Side-chain replacements in a designed minibinder

The target was a polymerase beta nucleotidyltransferase domain-containing protein from unclassified Nitrospirota.

Target sequence, possibly a single domain: MLRTTRRERIKSLAEDFNLDLIILFRMESKGLSCKKNDIDIAVRCNKKECDTHWDRGLVKAMADIFNNSRIALYQINEADPFLLFEIAYDGVPIYEKTQETYAAFQAWALDKFKKAEATLKQAQAMARL

Starting binder: RKETVKIKMEMMYEMLILIKAAKSEDDKKKVVKVFAEIFGLSPSVSFEELAEKVKKYYQSLEDEYEKLEKEEKQ

The two are predicted to dock like this:
């Protein structure tokens, strides 16, 4: 299939599932929160009240678009700071709702990562380790 | 790509320091609590399991960094 067709299908999927960001990334180093898969996809939902079947439908739709059933889906709103940093700086955006969405996400993810680092250093200092 | 790997290595190194410094059972519980909070892990994860995952991940980041170093020199 043509790249243009895949792009159009991804946009339609994002609209159907109320996503403002879809990022393809590779977990080359399996970290603390990784799943075995062929394709890692991160998504951000604009709506918080997605039912328990929302992610299964999304995974199925992604598998159809990529012709690959081994999709690991990561919800950006539930991701820890380290995973957010990996998504933001090791990933490739394949959909963003506006021109600035991805850049704003990158800045936000970096801030979350820096705050997590500060928490670790504070824990070291308080524990006198 | 190389820079992001380096940044992740630095944070994982800080985690390794904290793990190696934890000697008492109370210290180990504090480390697990901090990491569970930061990384969304189950509070039931054992300190030993956590330590092993951090060590393995740090080693994999070192390997990736060395690979990227070699690619840069070409």

All structures and binding effects here were computed, not measured.

Round 1. The starting binder served as the reference, the best design so far. Its Glu14, hydrogen-bonded to target Gln124, was changed to Asn; Phe35, against target Leu120, to Lys; and Leu41, grazing target Leu32, to Val. Together these badly hurt predicted binding. No reliable complex emerged, perhaps partly because Lys put charge beside a hydrophobic residue.

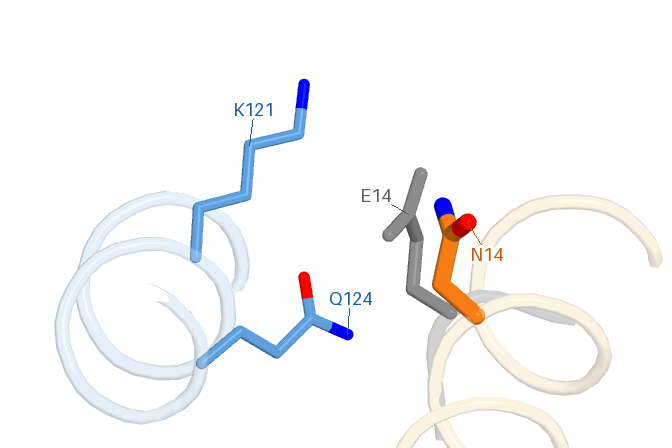
Glu14 to Asn, overlaid on the reference pose near target Lys121 and Gln124, with the old side chain gray, the new orange and target residues blue. Throughout, dashed lines are the polar contacts of just the one model drawn; only those that persist from model to model count as bonds in the text.

Round 2. The replacements were Ile7 to Val, Phe39 to Gln and Glu64 to Met. Ile7 had touched target Phe85 and Phe113; Phe39, target Leu32, Asp80 and Phe82; and Glu64 had hydrogen-bonded to target Ser29. The modelled interaction weakened greatly. The pose was uncertain, plausibly through lost nonpolar packing.

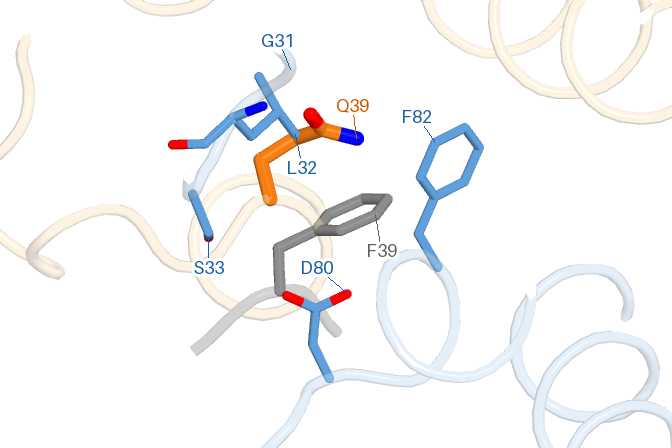
Phe39 to Gln, overlaid on the reference pose near target Leu32, Asp80 and Phe82.

Round 3. Met11 to Ala accompanied Ile17 to Leu and Phe39 to Leu. Met11 had lain among target Phe82, Phe113, Ala116, Glu117 and Leu120, while Ile17 grazed target Gln124. The variant was expected to bind far less well than the reference. It found no dependable pose; Ala probably left a central cavity.

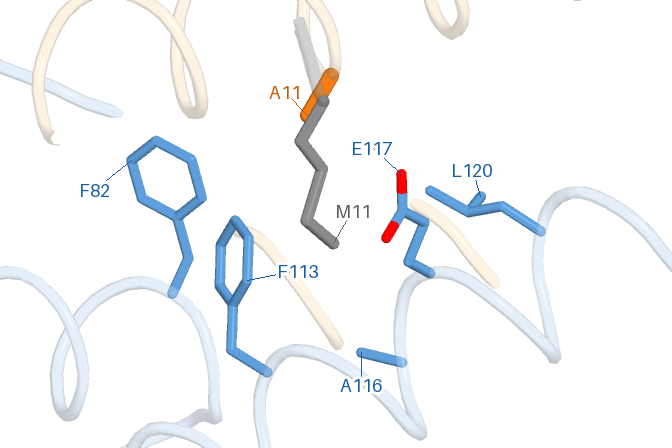
Met11 to Ala, overlaid on the reference pose near target Phe82, Phe113 and Leu120.

Round 4. The replacements were Val34 to Ala, Glu49 to Gly and Glu64 to Arg. Val34 had grazed target Leu120 and Ala123, Glu49 had no lasting contact, and Glu64 bonded to target Ser29. The predicted complex was much tighter, and this variant became the reference. In a shifted pose, Arg64 formed a salt bridge with target Glu86, despite lying against target Arg26. Binder Lys8 lost its bridge to target Asp90 but bonded to the backbone of target Phe82. Charge reversal beside an acidic residue may have helped, although it was not isolated.

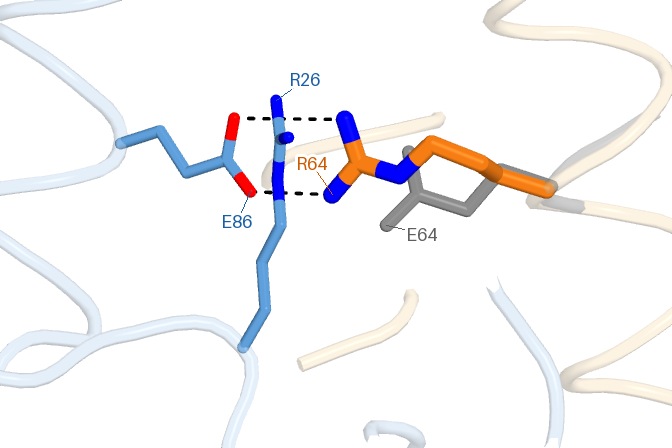
Glu64 to Arg near target Arg26 and Glu86, with the earlier binder overlaid on the variant's pose.

Round 5. Glu14 to Leu was combined with Leu18 to His and Leu68 to Tyr. Leu18 had rested on target Ala123 and Gln124, and Leu68 had brushed target Ser29. Predicted affinity weakened sharply. No credible pose remained, possibly because two contacts with target Gln124 changed at once.

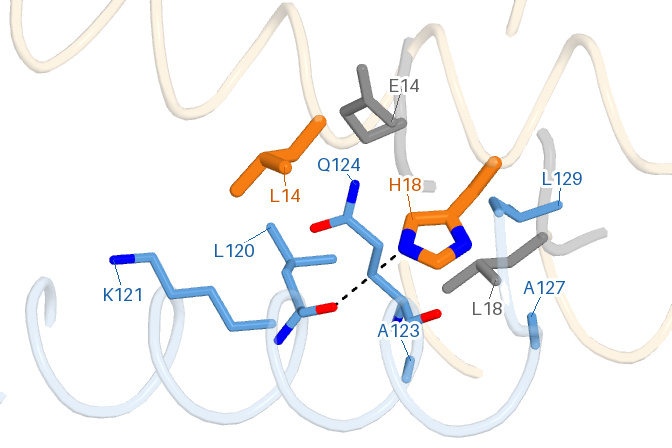
Leu18 to His and Glu14 to Leu near target Leu120, Ala123 and Gln124.

Round 6. Arg1, lightly touching target Glu28 and Asp90, was changed to Phe, alongside Glu14 to Arg and Phe35 to Tyr on the face meeting target Gln124 and Leu120. Computed affinity went far down. The binder could not be placed reliably; repulsion between Arg14 and target Lys121 was one possible cause.

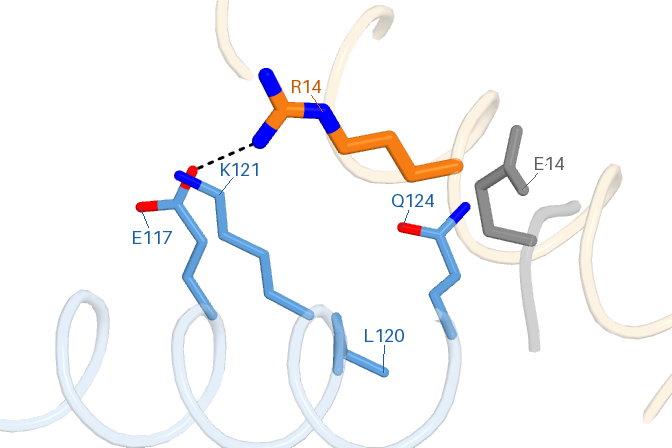
Glu14 to Arg near target Glu117, Lys121 and Gln124.

Round 7. Ile7 to Glu altered the contact with target Phe85 and Phe113, while Ala34 to Ser and Glu37 to Ser altered residues grazing target Thr119. The set severely hurt predicted binding. No convincing complex formed, probably because a carboxylate is costly to bury against aromatic rings.

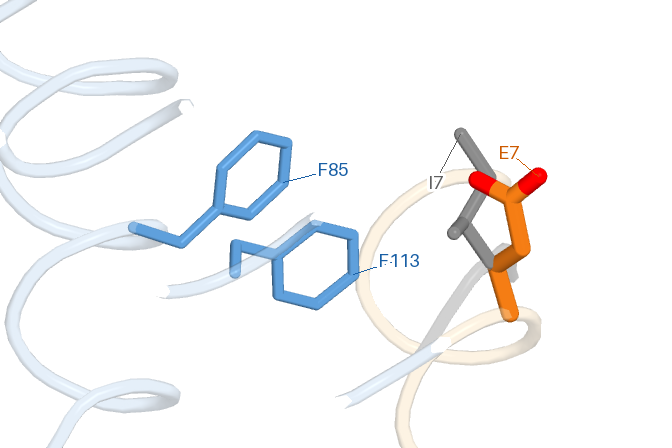
Ile7 to Glu near target Phe85 and Phe113.

Round 8. The replacements were Thr4 to Arg, Lys8 to Ser and Lys67 to Glu. Thr4 had touched target Phe85 and Tyr89 and hydrogen-bonded to Asp90. Lys8 had contacted target Phe82 and Phe85 and paired with Glu86, close to Arg26; Lys67 had no stable partner. The modelled interaction was essentially unchanged, and the reference was kept. Arg4 bonded to the backbone of target Tyr89 instead, while Ser8 gave up both the salt bridge and the like-charge encounter. Gains and losses may have cancelled.

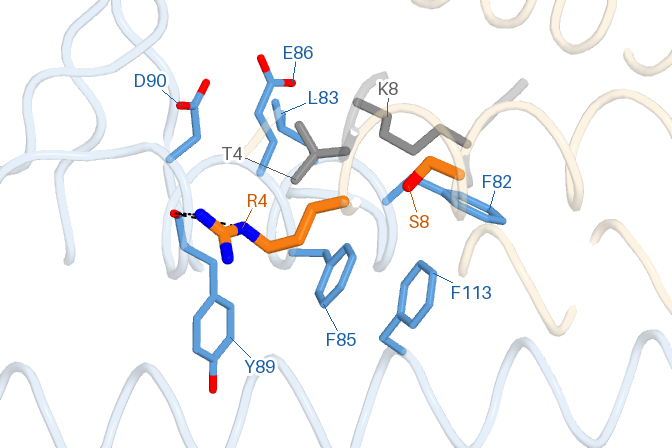
Thr4 to Arg and Lys8 to Ser near target Phe85, Glu86, Tyr89 and Asp90.

Round 9. Leu18 to Ile came with Phe39 to Tyr and Glu71 to Lys. Phe39 had lain against target Asp80 and Phe82, and Glu71 against target Ser29. Binding was expected to fall far short of the reference. The pose was unresolved, suggesting that even conservative changes at 18 or 39 might fit poorly.

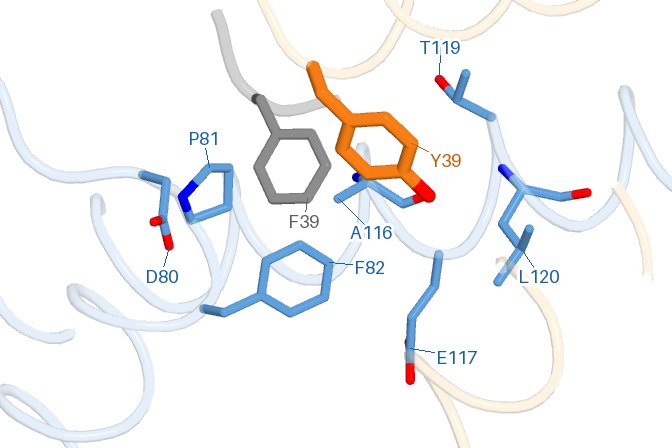
Phe39 to Tyr, overlaid on the reference pose near target Asp80, Pro81 and Phe82.

Round 10. The replacements were Leu18 to Arg, Glu37 to Asp and Glu71 to Asp, at positions facing target Ala123, Thr119 and Ser29, respectively. The predicted complex was much looser. It lacked a trustworthy pose, perhaps because charged Arg could not reproduce leucine's packing.

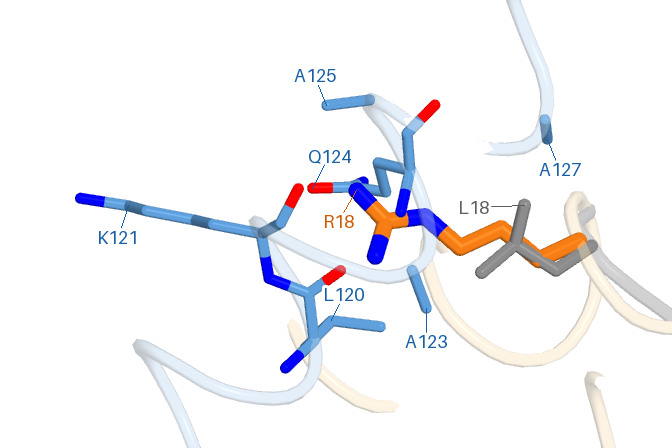
Leu18 to Arg, overlaid on the reference pose near target Ala123 and Gln124.

Round 11. Met12 to Tyr and Phe39 to Val changed two neighbors of target Phe82, and Leu68 to Pro changed a light contact with target Ser29. Predicted affinity dropped steeply. No firm pose was found; reshaped packing around target Phe82, or proline disrupting the binder's third helix, could have been responsible.

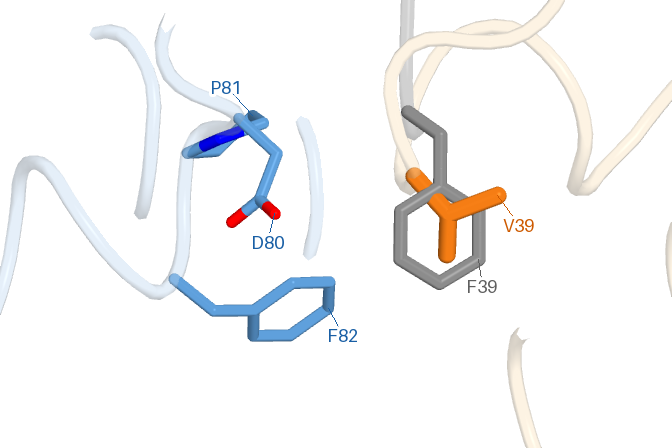
Phe39 to Val, overlaid on the reference pose near target Asp80, Pro81 and Phe82.

Round 12. Lys8 to Met and Phe39 to Arg, both beside target Phe82, were joined by Leu18 to Gln, beside target Ala123. Computed affinity was far lower. Placement was unreliable, plausibly because two hydrophobic contacts became polar.

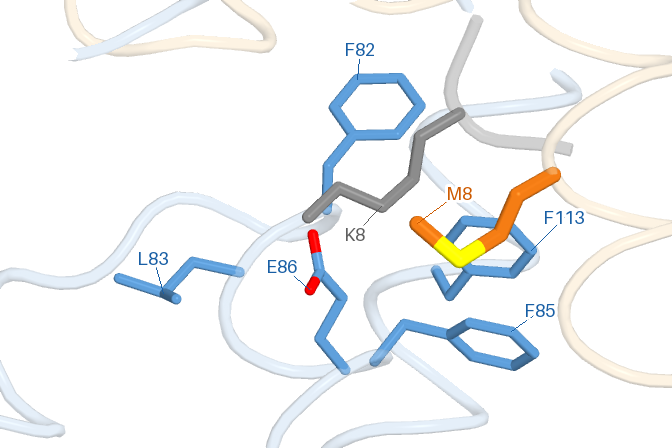
Lys8 to Met near target Phe82, Phe85 and Glu86.

Round 13. The replacements were Leu18 to Glu, Glu37 to Asn and Phe39 to Asn, facing target Ala123, Thr119 and Phe82, respectively. They greatly harmed predicted binding. No clear pose emerged, again consistent with a need for nonpolar packing at 18 or 39.

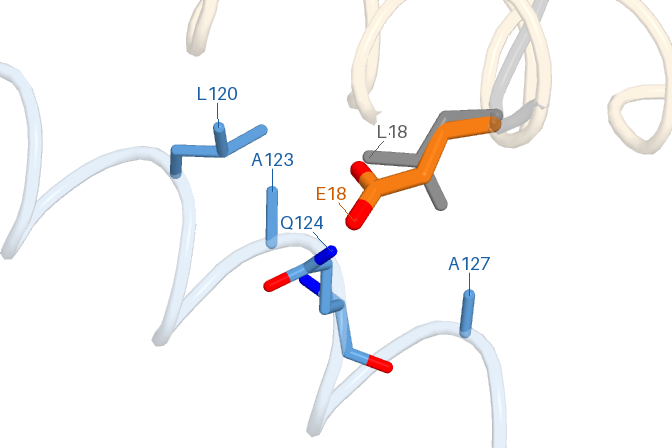
Leu18 to Glu, overlaid on the reference pose near target Leu120, Ala123 and Gln124.

Round 14. Glu14 to Leu was combined with Ala34 to Glu and Phe39 to Leu. The old residues had bonded to target Gln124, grazed Thr119 and Ala123, and touched Asp80 and Phe82, respectively. The modelled interaction was much weaker. In a shifted pose, Leu14 touched target Leu120, Lys121 and Gln124 without the hydrogen bond, and Leu39 reached only target Phe82. The added packing apparently did not offset the losses.

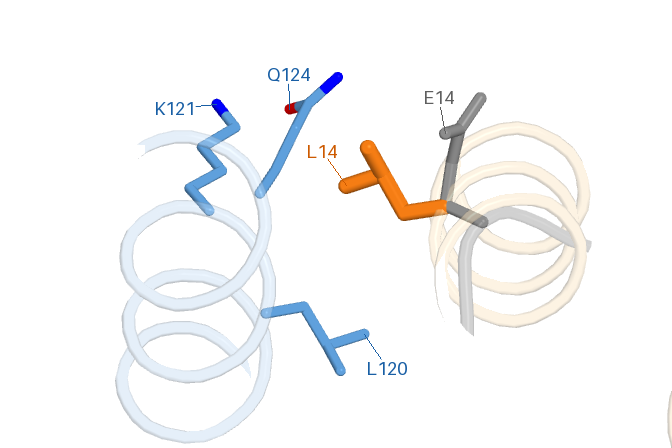
Glu14 to Leu near target Leu120, Lys121 and Gln124.

Round 15. Lys8 to Ser was paired with Tyr57 to Arg and Glu71 to Leu. Lys8 had bridged to target Glu86, Tyr57 had touched target Phe82 and hydrogen-bonded to Asp80, and Glu71 had met target Ser29. The variant was expected to bind better than the reference and replaced it. Arg57 formed a salt bridge with target Asp80, while Ser8 and Leu71 made only light contacts. The bridge was a plausible contributor, since Ser8 had also appeared in round 8 without net gain.

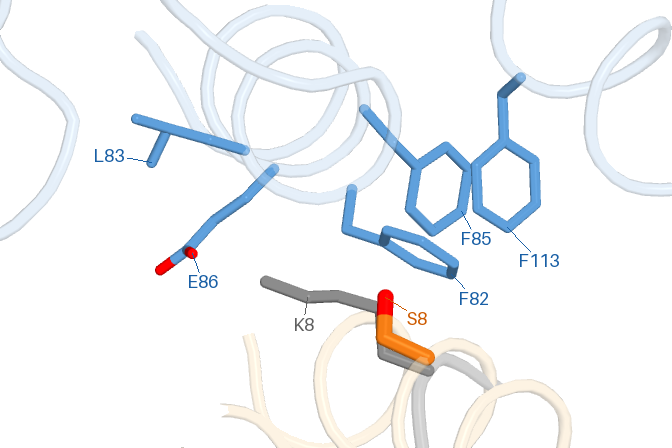
Lys8 to Ser near target Phe82, Phe85 and Glu86.

Round 16. The replacements were Arg1 to Gly, Met12 to Leu and Lys67 to Glu. Arg1 had hydrogen-bonded to target Phe25 and Asp90, Met12 had touched target Phe82, and Lys67 had grazed target Glu28, Leu32 and Lys35. The predicted complex was tighter, and all three were carried forward. Gly1 bonded to target Asp90 through its backbone, Leu12 stayed against target Phe82, and Glu67 brushed target Lys36. Binder Leu68 and Leu71 settled against target Glu28 and Ser29, but Arg64 lost its bridge to target Glu86. The contacts did not clearly explain the gain.

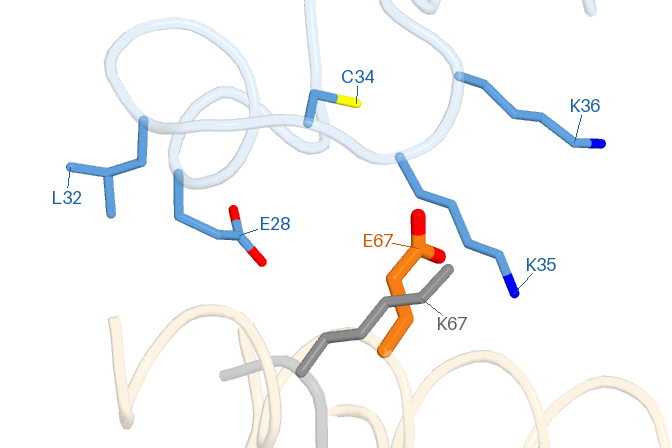
Lys67 to Glu near target Glu28, Lys35 and Lys36.

Round 17. Ser8 to Gln, Phe35 to His and Ile38 to Val were made together. Ser8 had touched target Phe82; Phe35, target Leu120; and Ile38, target Pro81, Ala116 and Thr119. Predicted affinity fell sharply. Gln8 and His35 reached additional target residues, while Val38 exchanged target Pro81 for Phe82 and binder Met11 lost target Ala116. More polar or smaller side chains may have suited this hydrophobic surface less well.

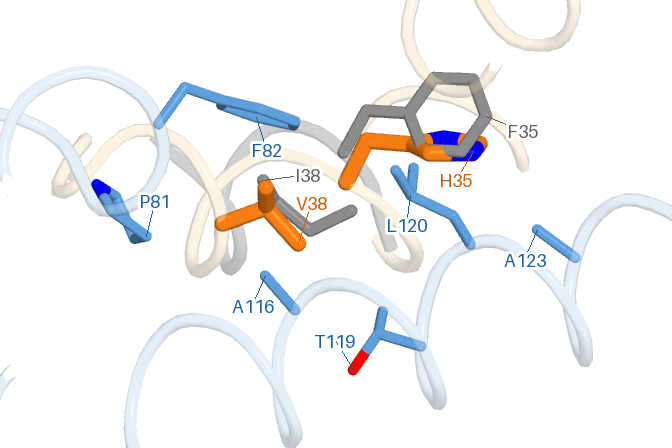
Ile38 to Val and Phe35 to His near target Pro81, Ala116, Thr119 and Leu120.

The best design came from round 16 and included the replacements from rounds 4 and 15. It had a confidently modelled interface and was predicted to bind far better than the starting binder.

Final binder: GKETVKISMEMLYEMLILIKAAKSEDDKKKVVKAFAEIFGLSPSVSFEGLAEKVKKRYQSLEDRYEELEKLEKQ

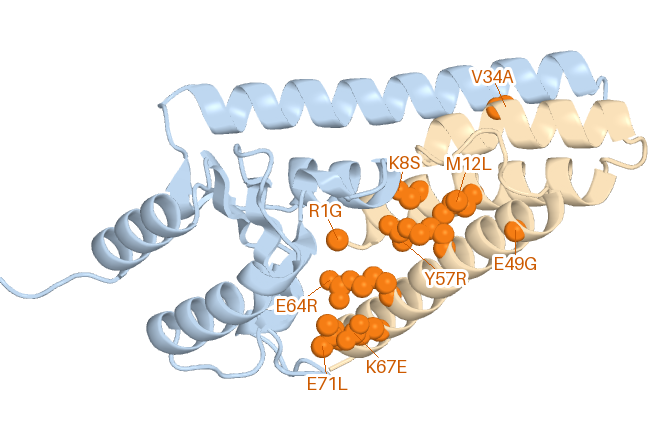
The final complex, with the target pale blue, the binder pale orange and side chains differing from the start as orange spheres.

The predictions favored a hydrophobic center, with binder Ile7, Met11, Leu12 and Phe39 covering target Phe82, Phe85 and Phe113. Binder Met15, Leu18, Phe35 and Ile38 extended this packing along the target helix bearing Thr119, Leu120 and Ala123. Around that center, they favored hydrogen bonds from binder Thr4 to target Asp90 and from Glu14 to target Gln124, and tolerated a small Ser8. Binder Arg57 and Arg64 supplied positive charge opposite target Asp80 and, in the final complex, Glu28.

Because replacements always came in groups, individual effects remained inferences. The predictions nevertheless argued against shrinking the central hydrophobic side chains or making them polar or charged. Every variant that replaced binder Glu14, Leu18, Phe35 or Phe39, even conservatively, fared far worse, so the predictions favored preserving these residues and adjusting the surrounding charges.